Side-chain changes in a minibinder against a bacterial DUF1326 domain-containing protein

The binder covered a mixed surface on its target, a bacterial DUF1326 domain-containing protein. Helices supplied histidine, glutamate and alanine side chains, the surrounding loops added phenylalanines, a methionine and further acidic groups, and the target's C-terminal tail lay alongside. All structures and binding outcomes described here were computed predictions, and none came from an experiment.

Target sequence: MATTTAPVKSRTQYKIKAHSVEACNCQHGCNCQFDGFPNEGFCEFIIGFLVEDGYVGDVNLRGLQAVIAGKYPNAIHEGNGHIVLFVDEKANQQKVDAFASVLSGQLGGMPWEALAGTIARLEGPLRRPIQIKIDKEHSSVHVDGAVELQLTPLKDPVTGKDKTVQIVYPEGGFFWDAGNIATSEHMHAEHGDFKLEWPAKFAAVAEVNWTNQP

Starting binder, 73 residues: SRDRDLFIKLLREKMKVSSPKTRRVLEKLLKLVEEGKIDVNNEETVKEQGLPGGDLLMVLHYFRVIAAEVKAQ

Predicted complex (target, then binder):
Amino acid sequence: MATTTAPVKSRTQYKIKAHSVEACNCQHGCNCQFDGFPNEGFCEFIIGFLVEDGYVGDVNLRGLQAVIAGKYPNAIHEGNGHIVLFVDEKANQQKVDAFASVLSGQLGGMPWEALAGTIARLEGPLRRPIQIKIDKEHSSVHVDGAVELQLTPLKDPVTGKDKTVQIVYPEGGFFWDAGNIATSEHMHAEHGDFKLEWPAKFAAVAEVNWTNQP
Amino acid sequence: SRDRDLFIKLLREKMKVSSPKTRRVLEKLLKLVEEGKIDVNNEETVKEQGLPGGDLLMVLHYFRVIAAEVKAQ
């Protein structure tokens, strides 16, 4: 991935607000959930994005669905990431290209400007039927033939009742500032030789806000 | 040093045109440089600061960007 980036004022402007539904290989309580390094020493994840509102230049992205699945053999900042990007096949090519341009880091803005430099292998955008359902800690992500992610709420260990737990980063988090915590009931992604599966692990649903604007 | 002074200048210029999230990252980097905790010619000194994982990724990214711009001048 090229590291050449232009100043924000010389790039296509973007602003995106989206729901995120994610899960990873980490158990609840992992250091990475508190801005540390992953206890297991590696990161494997699925994140689904449903754009609530946003644009890239003149392209409106409201309603766009996209999913990334990724593997990092160590902590993310150490690089060598393998990312597979899926975009809902119903989106026209202009919207697919616009969304991918943000994730490439070429338009700047955090987290993508920093994250793009960690990726050694990027596959996609792959156009597939995508269904993302936002239902708090019951949210789900489906990519036809490739991804299944189903969240379930945390439970009180005595009563079995749902518990609401939120992680908040007062100075801002890597992807989100506040996330509602869940558990992955189902968590699987595959594409060719890329495969990951981490049920019964950390999951979260949140909102993300990305921009390259002052 | 000349490199340090130019690094700080370029960093401040980038802060003026950056989004709020990027500005917060650049402010963390600026503080480390101004406090003499990192050597602008040695990115290992950034890694030695014990930054939280997400902060390390973002701060190290901008260290590299600015350092490359310093070398280009």

Each mutant was built on the best design up to that point, called the template, and was compared with it.

With R24G, in the binder's second helix, computed binding went down. Arg24 had only grazed the target's Glu171, and glycine made no lasting contact. The loss may reflect the removal of a positive charge near an acidic residue, or glycine's tendency to loosen a helix. The starting design remained the template.

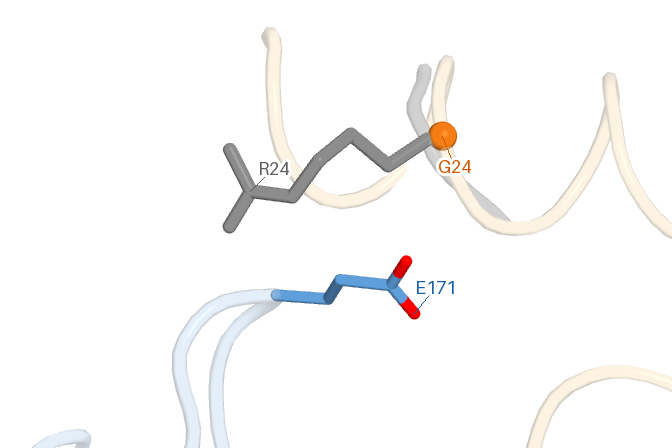
R24G beside the target's Glu171, with the old side chain in gray, the new one in orange and target residues in blue. In every panel, a dashed line is a polar contact in that particular model; the text follows the consensus of the predictions, so the two can differ.

P52N, in the loop before the binder's fourth helix, left the modelled interaction about level. Proline had rested against the target's Asp35, whereas asparagine lay against Gly36 and Phe37, and the binder's Leu57 picked up the target's Leu115. One set of contacts apparently paid for the other, and Pro52 stayed.

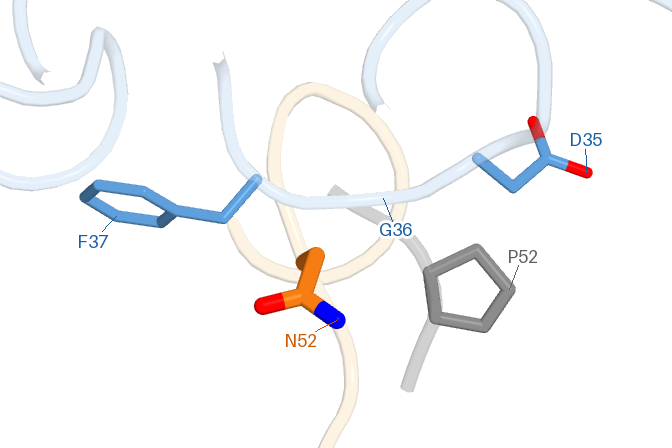
P52N with the target's Asp35, Gly36 and Phe37.

S19D, in the loop after the binder's first helix, outperformed the template in silico. Serine had skimmed the target's tail from Thr211 to Pro214, while aspartate settled against Thr211 and Asn212. A closer fit to the tail, or the new charge, seems to have outweighed a lost hydrogen bond from the binder's Lys21 to the backbone of the target's Gly173. This mutant became the template.

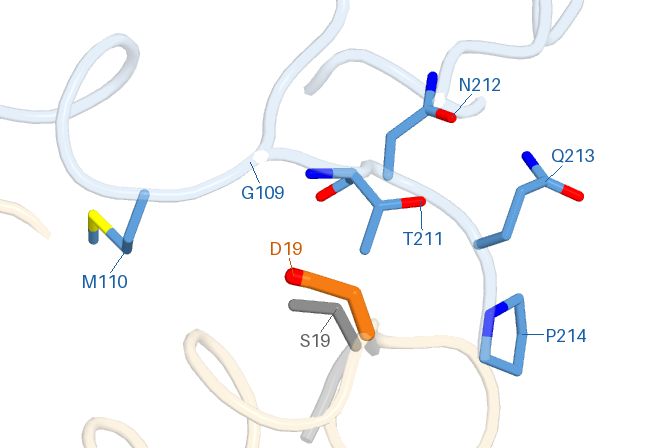
S19D with the target's Thr211, Asn212, Gln213 and Pro214.

L57Q, in the fourth helix, made the modelled interaction weaker. Leucine had sat among the target's His77, Ala114, Thr118 and Phe174. Glutamine kept His77, reached Ile76 and hydrogen-bonded to the backbone of Ala114, but gave up Thr118 and Phe174. Elsewhere on the binder, Lys21 gained a salt bridge to the target's Asp177, Leu56 left the target's Phe37, and Asp55 came near the like charge of the target's Asp35. The new polar bonds probably could not replace nonpolar packing, and leucine was retained.

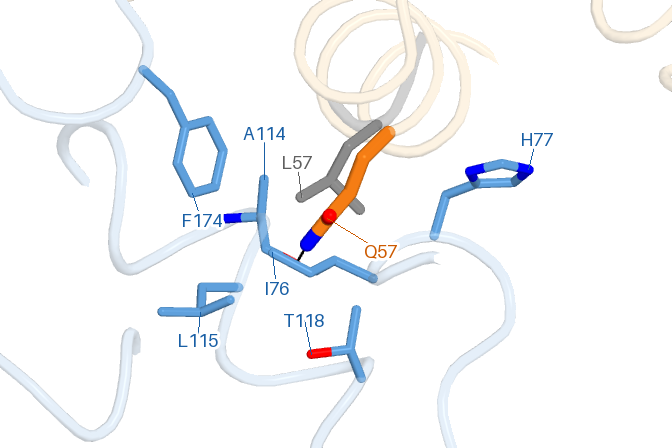
L57Q among the target's Ile76, His77, Ala114, Thr118 and Phe174.

Computed binding held roughly steady with G53R, at the start of the fourth helix. Arginine preserved glycine's main-chain hydrogen bond with the target's Asp35, leaned on Gly36 and bonded to the backbones of Cys32 and Gly36. The binder's Arg24 also gained a hydrogen bond to the backbone of the target's Glu171. The cost of ordering and desolvating a long side chain may have cancelled these additions, and the change was not kept.

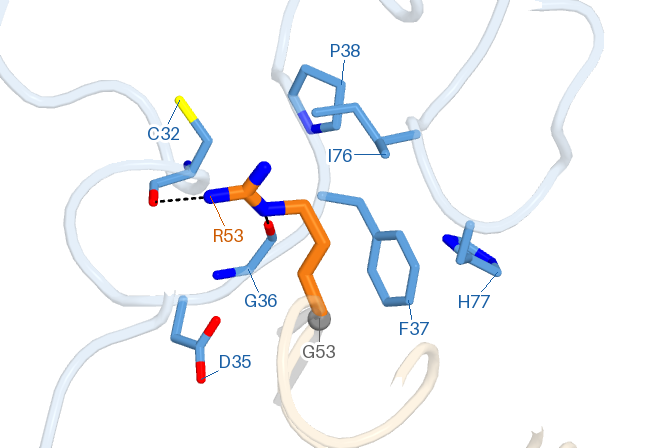
G53R near the target's Cys32, Asp35, Gly36 and Phe37.

K14R+G53P, in the first and fourth helices, made the modelled interaction stronger. Proline has no backbone NH, and the hydrogen bond with the target's Asp35 disappeared, but its ring fitted against Gly36, Phe37 and His77. The binder's Leu56 lost touch with that phenylalanine. Lys14 had brushed the target's Thr5, whereas Arg14 lay near the target's Arg11, a pairing of like charges. Proline suits both the first turn of a helix and aromatic neighbours, but neither change was tested alone, so the credit could not be divided. Both entered the template.

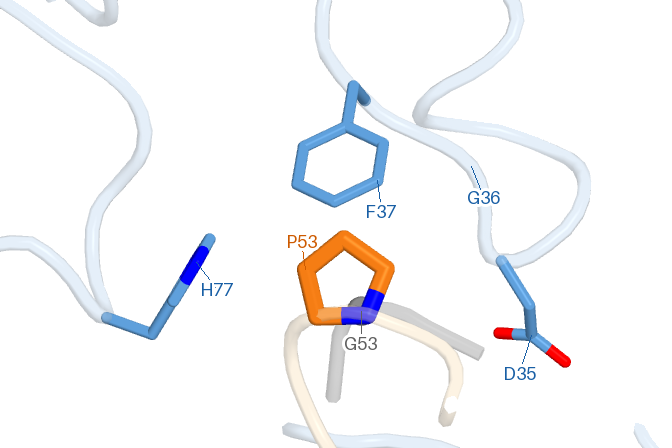
G53P with the target's Asp35, Gly36, Phe37 and His77.

After S18F, in the loop beside the binder's Asp19, computed binding fell sharply. Serine had lightly touched the target's Pro214, and phenylalanine found no stable partner. The binder shifted, Asp19 came away from the target's Thr211 and Asn212, and Arg14 moved from the target's Arg11. Its Pro53 and Leu57 gained contacts with the target's Asp35 and Leu115, respectively. The bulky ring probably disturbed the way the loop met the tail, and Ser18 was kept.

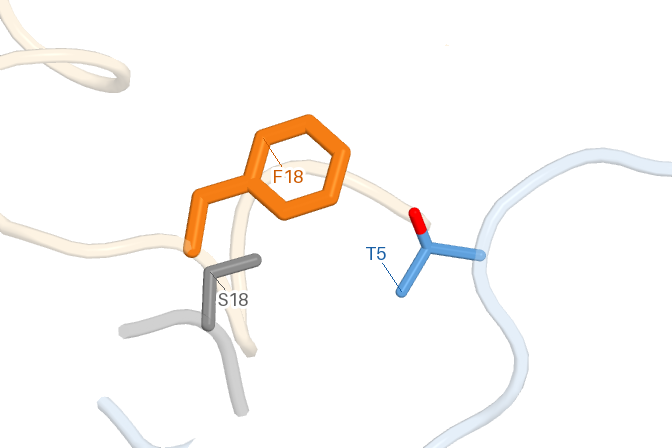
S18F with the target's Thr5.

K21G+P53N, in the second and fourth helices, underperformed by a wide margin in silico. Lys21 had made glancing contacts with the target's Met110, Phe175 and Asn209, of which glycine kept only the first. Asn53 restored the main-chain bond with the target's Asp35 and still met Phe37, but no longer packed against Gly36 or His77. The binder's Leu56 returned to the target's Phe37, and Arg14 left the target's Arg11. A looser second helix, the loss of the proline's fit, or both could have been responsible. Neither change was carried forward.

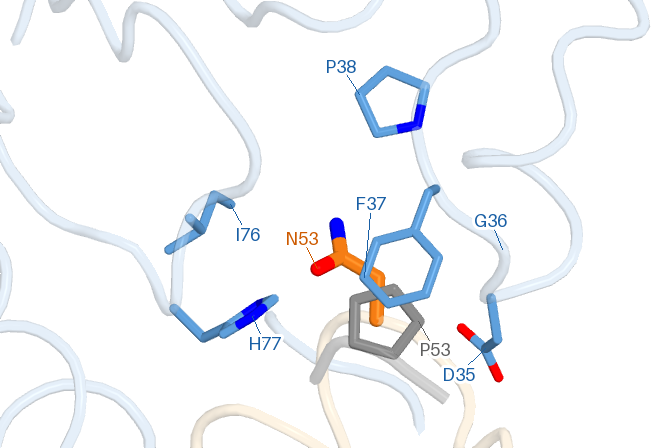
P53N with the target's Asp35, Gly36, Phe37 and His77.

L11T, in the first helix, made little difference to computed binding. Neither leucine nor threonine had a persistent contact with the target, which plausibly explained the tolerance. The template was unchanged.

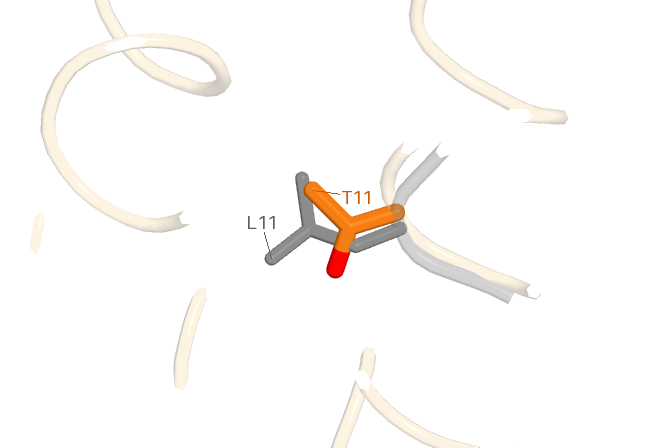
L11T, with no target residue near enough to be drawn.

With L57N, the modelled interaction became much weaker. Of leucine's partners on the target, asparagine held only His77, losing Ala114, Thr118 and Phe174, and the binder's Asp19 also slipped off the target's Gln213. Together with the glutamine mutant, this suggested that the site needed a nonpolar side chain long enough to span it. Leu57 stayed.

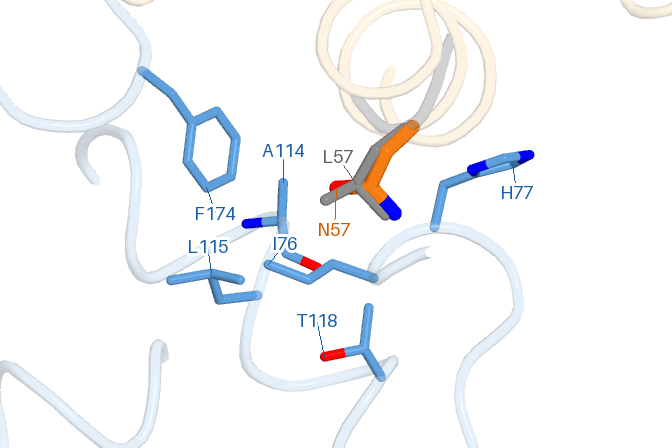
L57N among the target's His77, Ala114, Thr118 and Phe174.

R24E sent computed binding far down. In this template, Arg24 donated a hydrogen bond to the backbone of the target's Glu171. The mutant could not be placed reliably on the target, so its contacts were unknown. Glutamate cannot donate that bond and might be repelled by Glu171. As glycine had also done worse, a positive donor seemed to be preferred, and arginine remained.

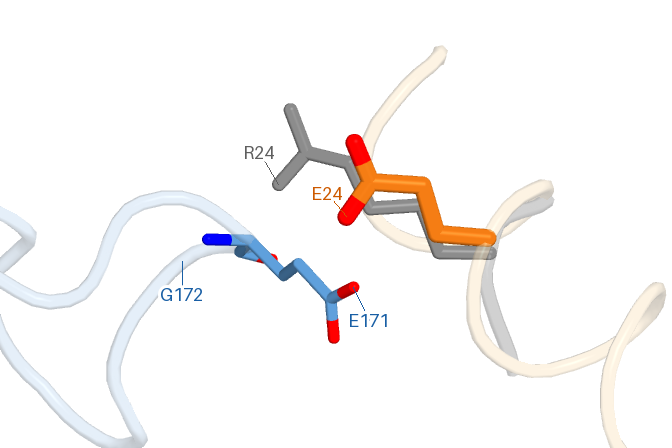
R24E laid onto the template's pose, near the target's Glu171 and Gly172.

S18I greatly underperformed the template in silico. Isoleucine lost serine's slight contact with the target's Pro214 and formed no steady one of its own. As with phenylalanine, the binder's Asp19 left the target's Thr211 and Asn212, and Arg14 left the target's Arg11. New contacts from the binder's Lys21, Pro53 and Leu57 to the target's Gly173, Asp35 and Leu115, respectively, did not compensate. A larger, nonpolar residue again appeared to unsettle the loop, and the change was dropped.

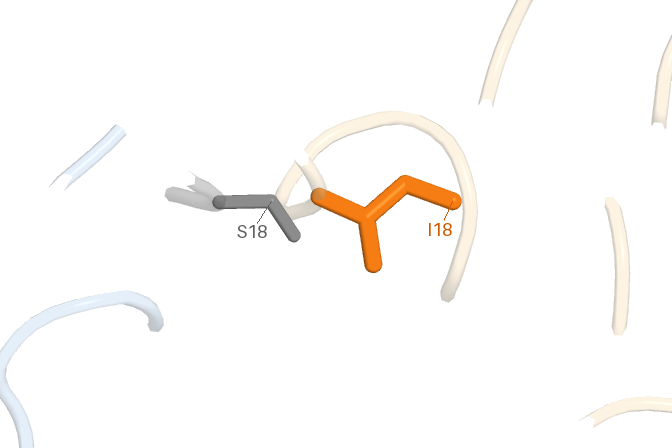
S18I, with no target residue within drawing distance.

D19N weakened the modelled interaction greatly. Asparagine lay against the target's Thr211, Asn212 and Gln213 just as aspartate had, so the contacts did not explain the result. The two side chains are nearly the same shape, and neutral serine had also been inferior, which pointed to a role for the negative charge. Asp19 was retained.

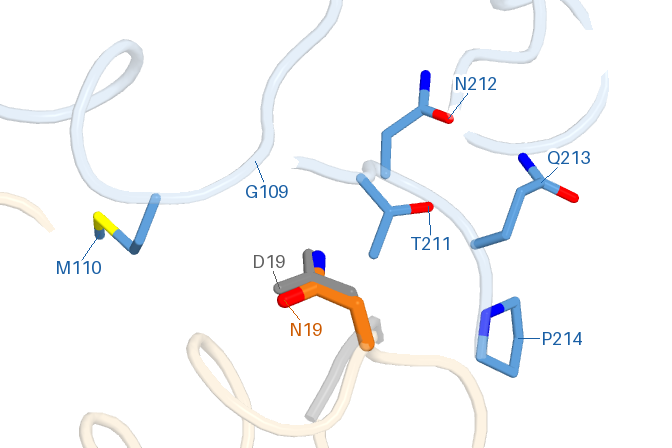
D19N with the target's Thr211, Asn212 and Gln213.

With Y62M, in the fourth helix, computed binding went up. Tyrosine had touched the target's Met110 and Glu113 and hydrogen-bonded to the latter. Methionine kept only Met110, while the binder's Arg14 gained packing against the target's Val8. A flexible nonpolar chain may have fitted Met110 more easily, and a hydrogen bond that competes with water is often worth little. This mutant became the template.

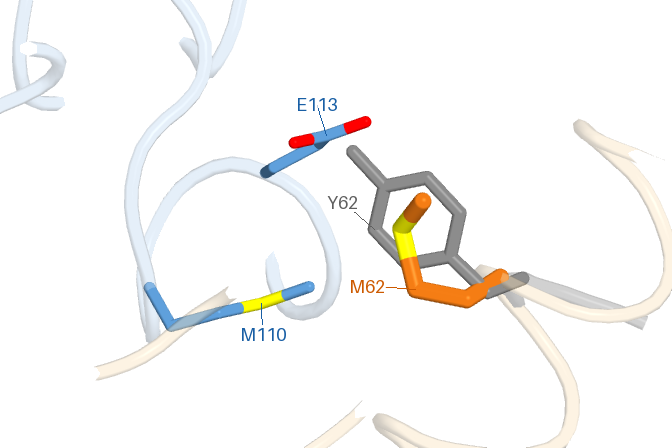
Y62M beside the target's Met110 and Glu113.

S18F, now made alongside Met62, left the modelled interaction far weaker. In place of serine's faint contact with Pro214, the ring this time lay against the target's Met110 and Glu113, and the binder shifted. Its Arg14 and Lys21 formed salt bridges with the target's Glu113 and Asp177, respectively, and its Thr22 reached the target's Met110. However, Arg14 left the target's Val8 and Arg11, and Asp19 lost the target's Asn212. Every bulky replacement for Ser18 had cost Asp19 some contact with the tail, a likely common cause. Serine stayed.

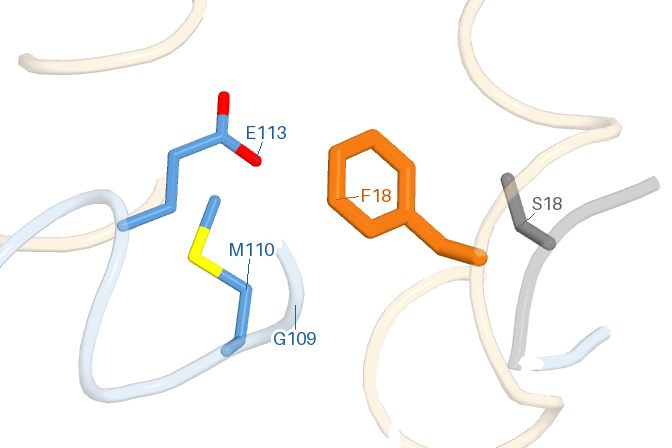
S18F with the target's Gly109, Met110 and Glu113.

The best design overall carried K14R+S19D+G53P+Y62M. It far outperformed the start in silico, and its interface was predicted with confidence.

Final sequence: SRDRDLFIKLLRERMKVSDPKTRRVLEKLLKLVEEGKIDVNNEETVKEQGLPPGDLLMVLHMFRVIAAEVKAQ

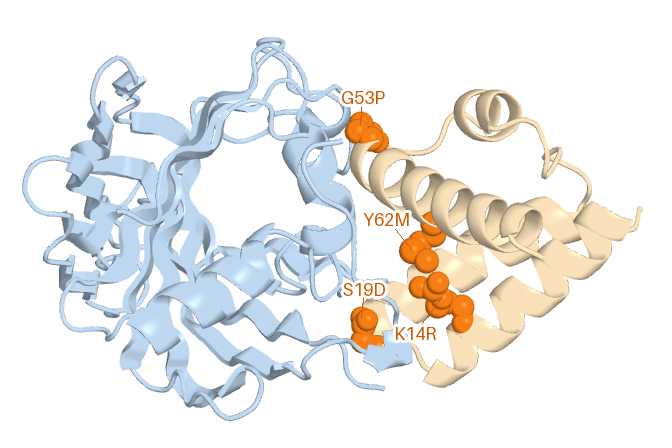
The whole final complex, with the target in pale blue, the binder in pale orange and the side chains of K14R+S19D+G53P+Y62M as orange spheres.

The predictions favored a largely nonpolar face on the binder's fourth helix. Leu57 spanned the target's His77, Ala114, Thr118 and Phe174, Pro53 met the target's Gly36, Phe37 and His77, and methionine at position 62 did better than tyrosine beside the target's Met110. The binder's Met58 and His61, never varied, completed this face, with His61 hydrogen-bonded to the target's Glu113. Arg14, which arrived together with Pro53, joined Val17 against the target's Val8.

Beyond that face, the predictions favored aspartate at binder position 19 against the target's tail, a small serine at 18, and arginine at 24 near the target's Glu171. They disfavored polar amides at 57, bulky nonpolar residues at 18, removal of the charge at 19, and glycine or glutamate at 24. Positions 11 and 52 tolerated the replacements tried, and extra hydrogen bonds or salt bridges did not by themselves ensure stronger computed binding.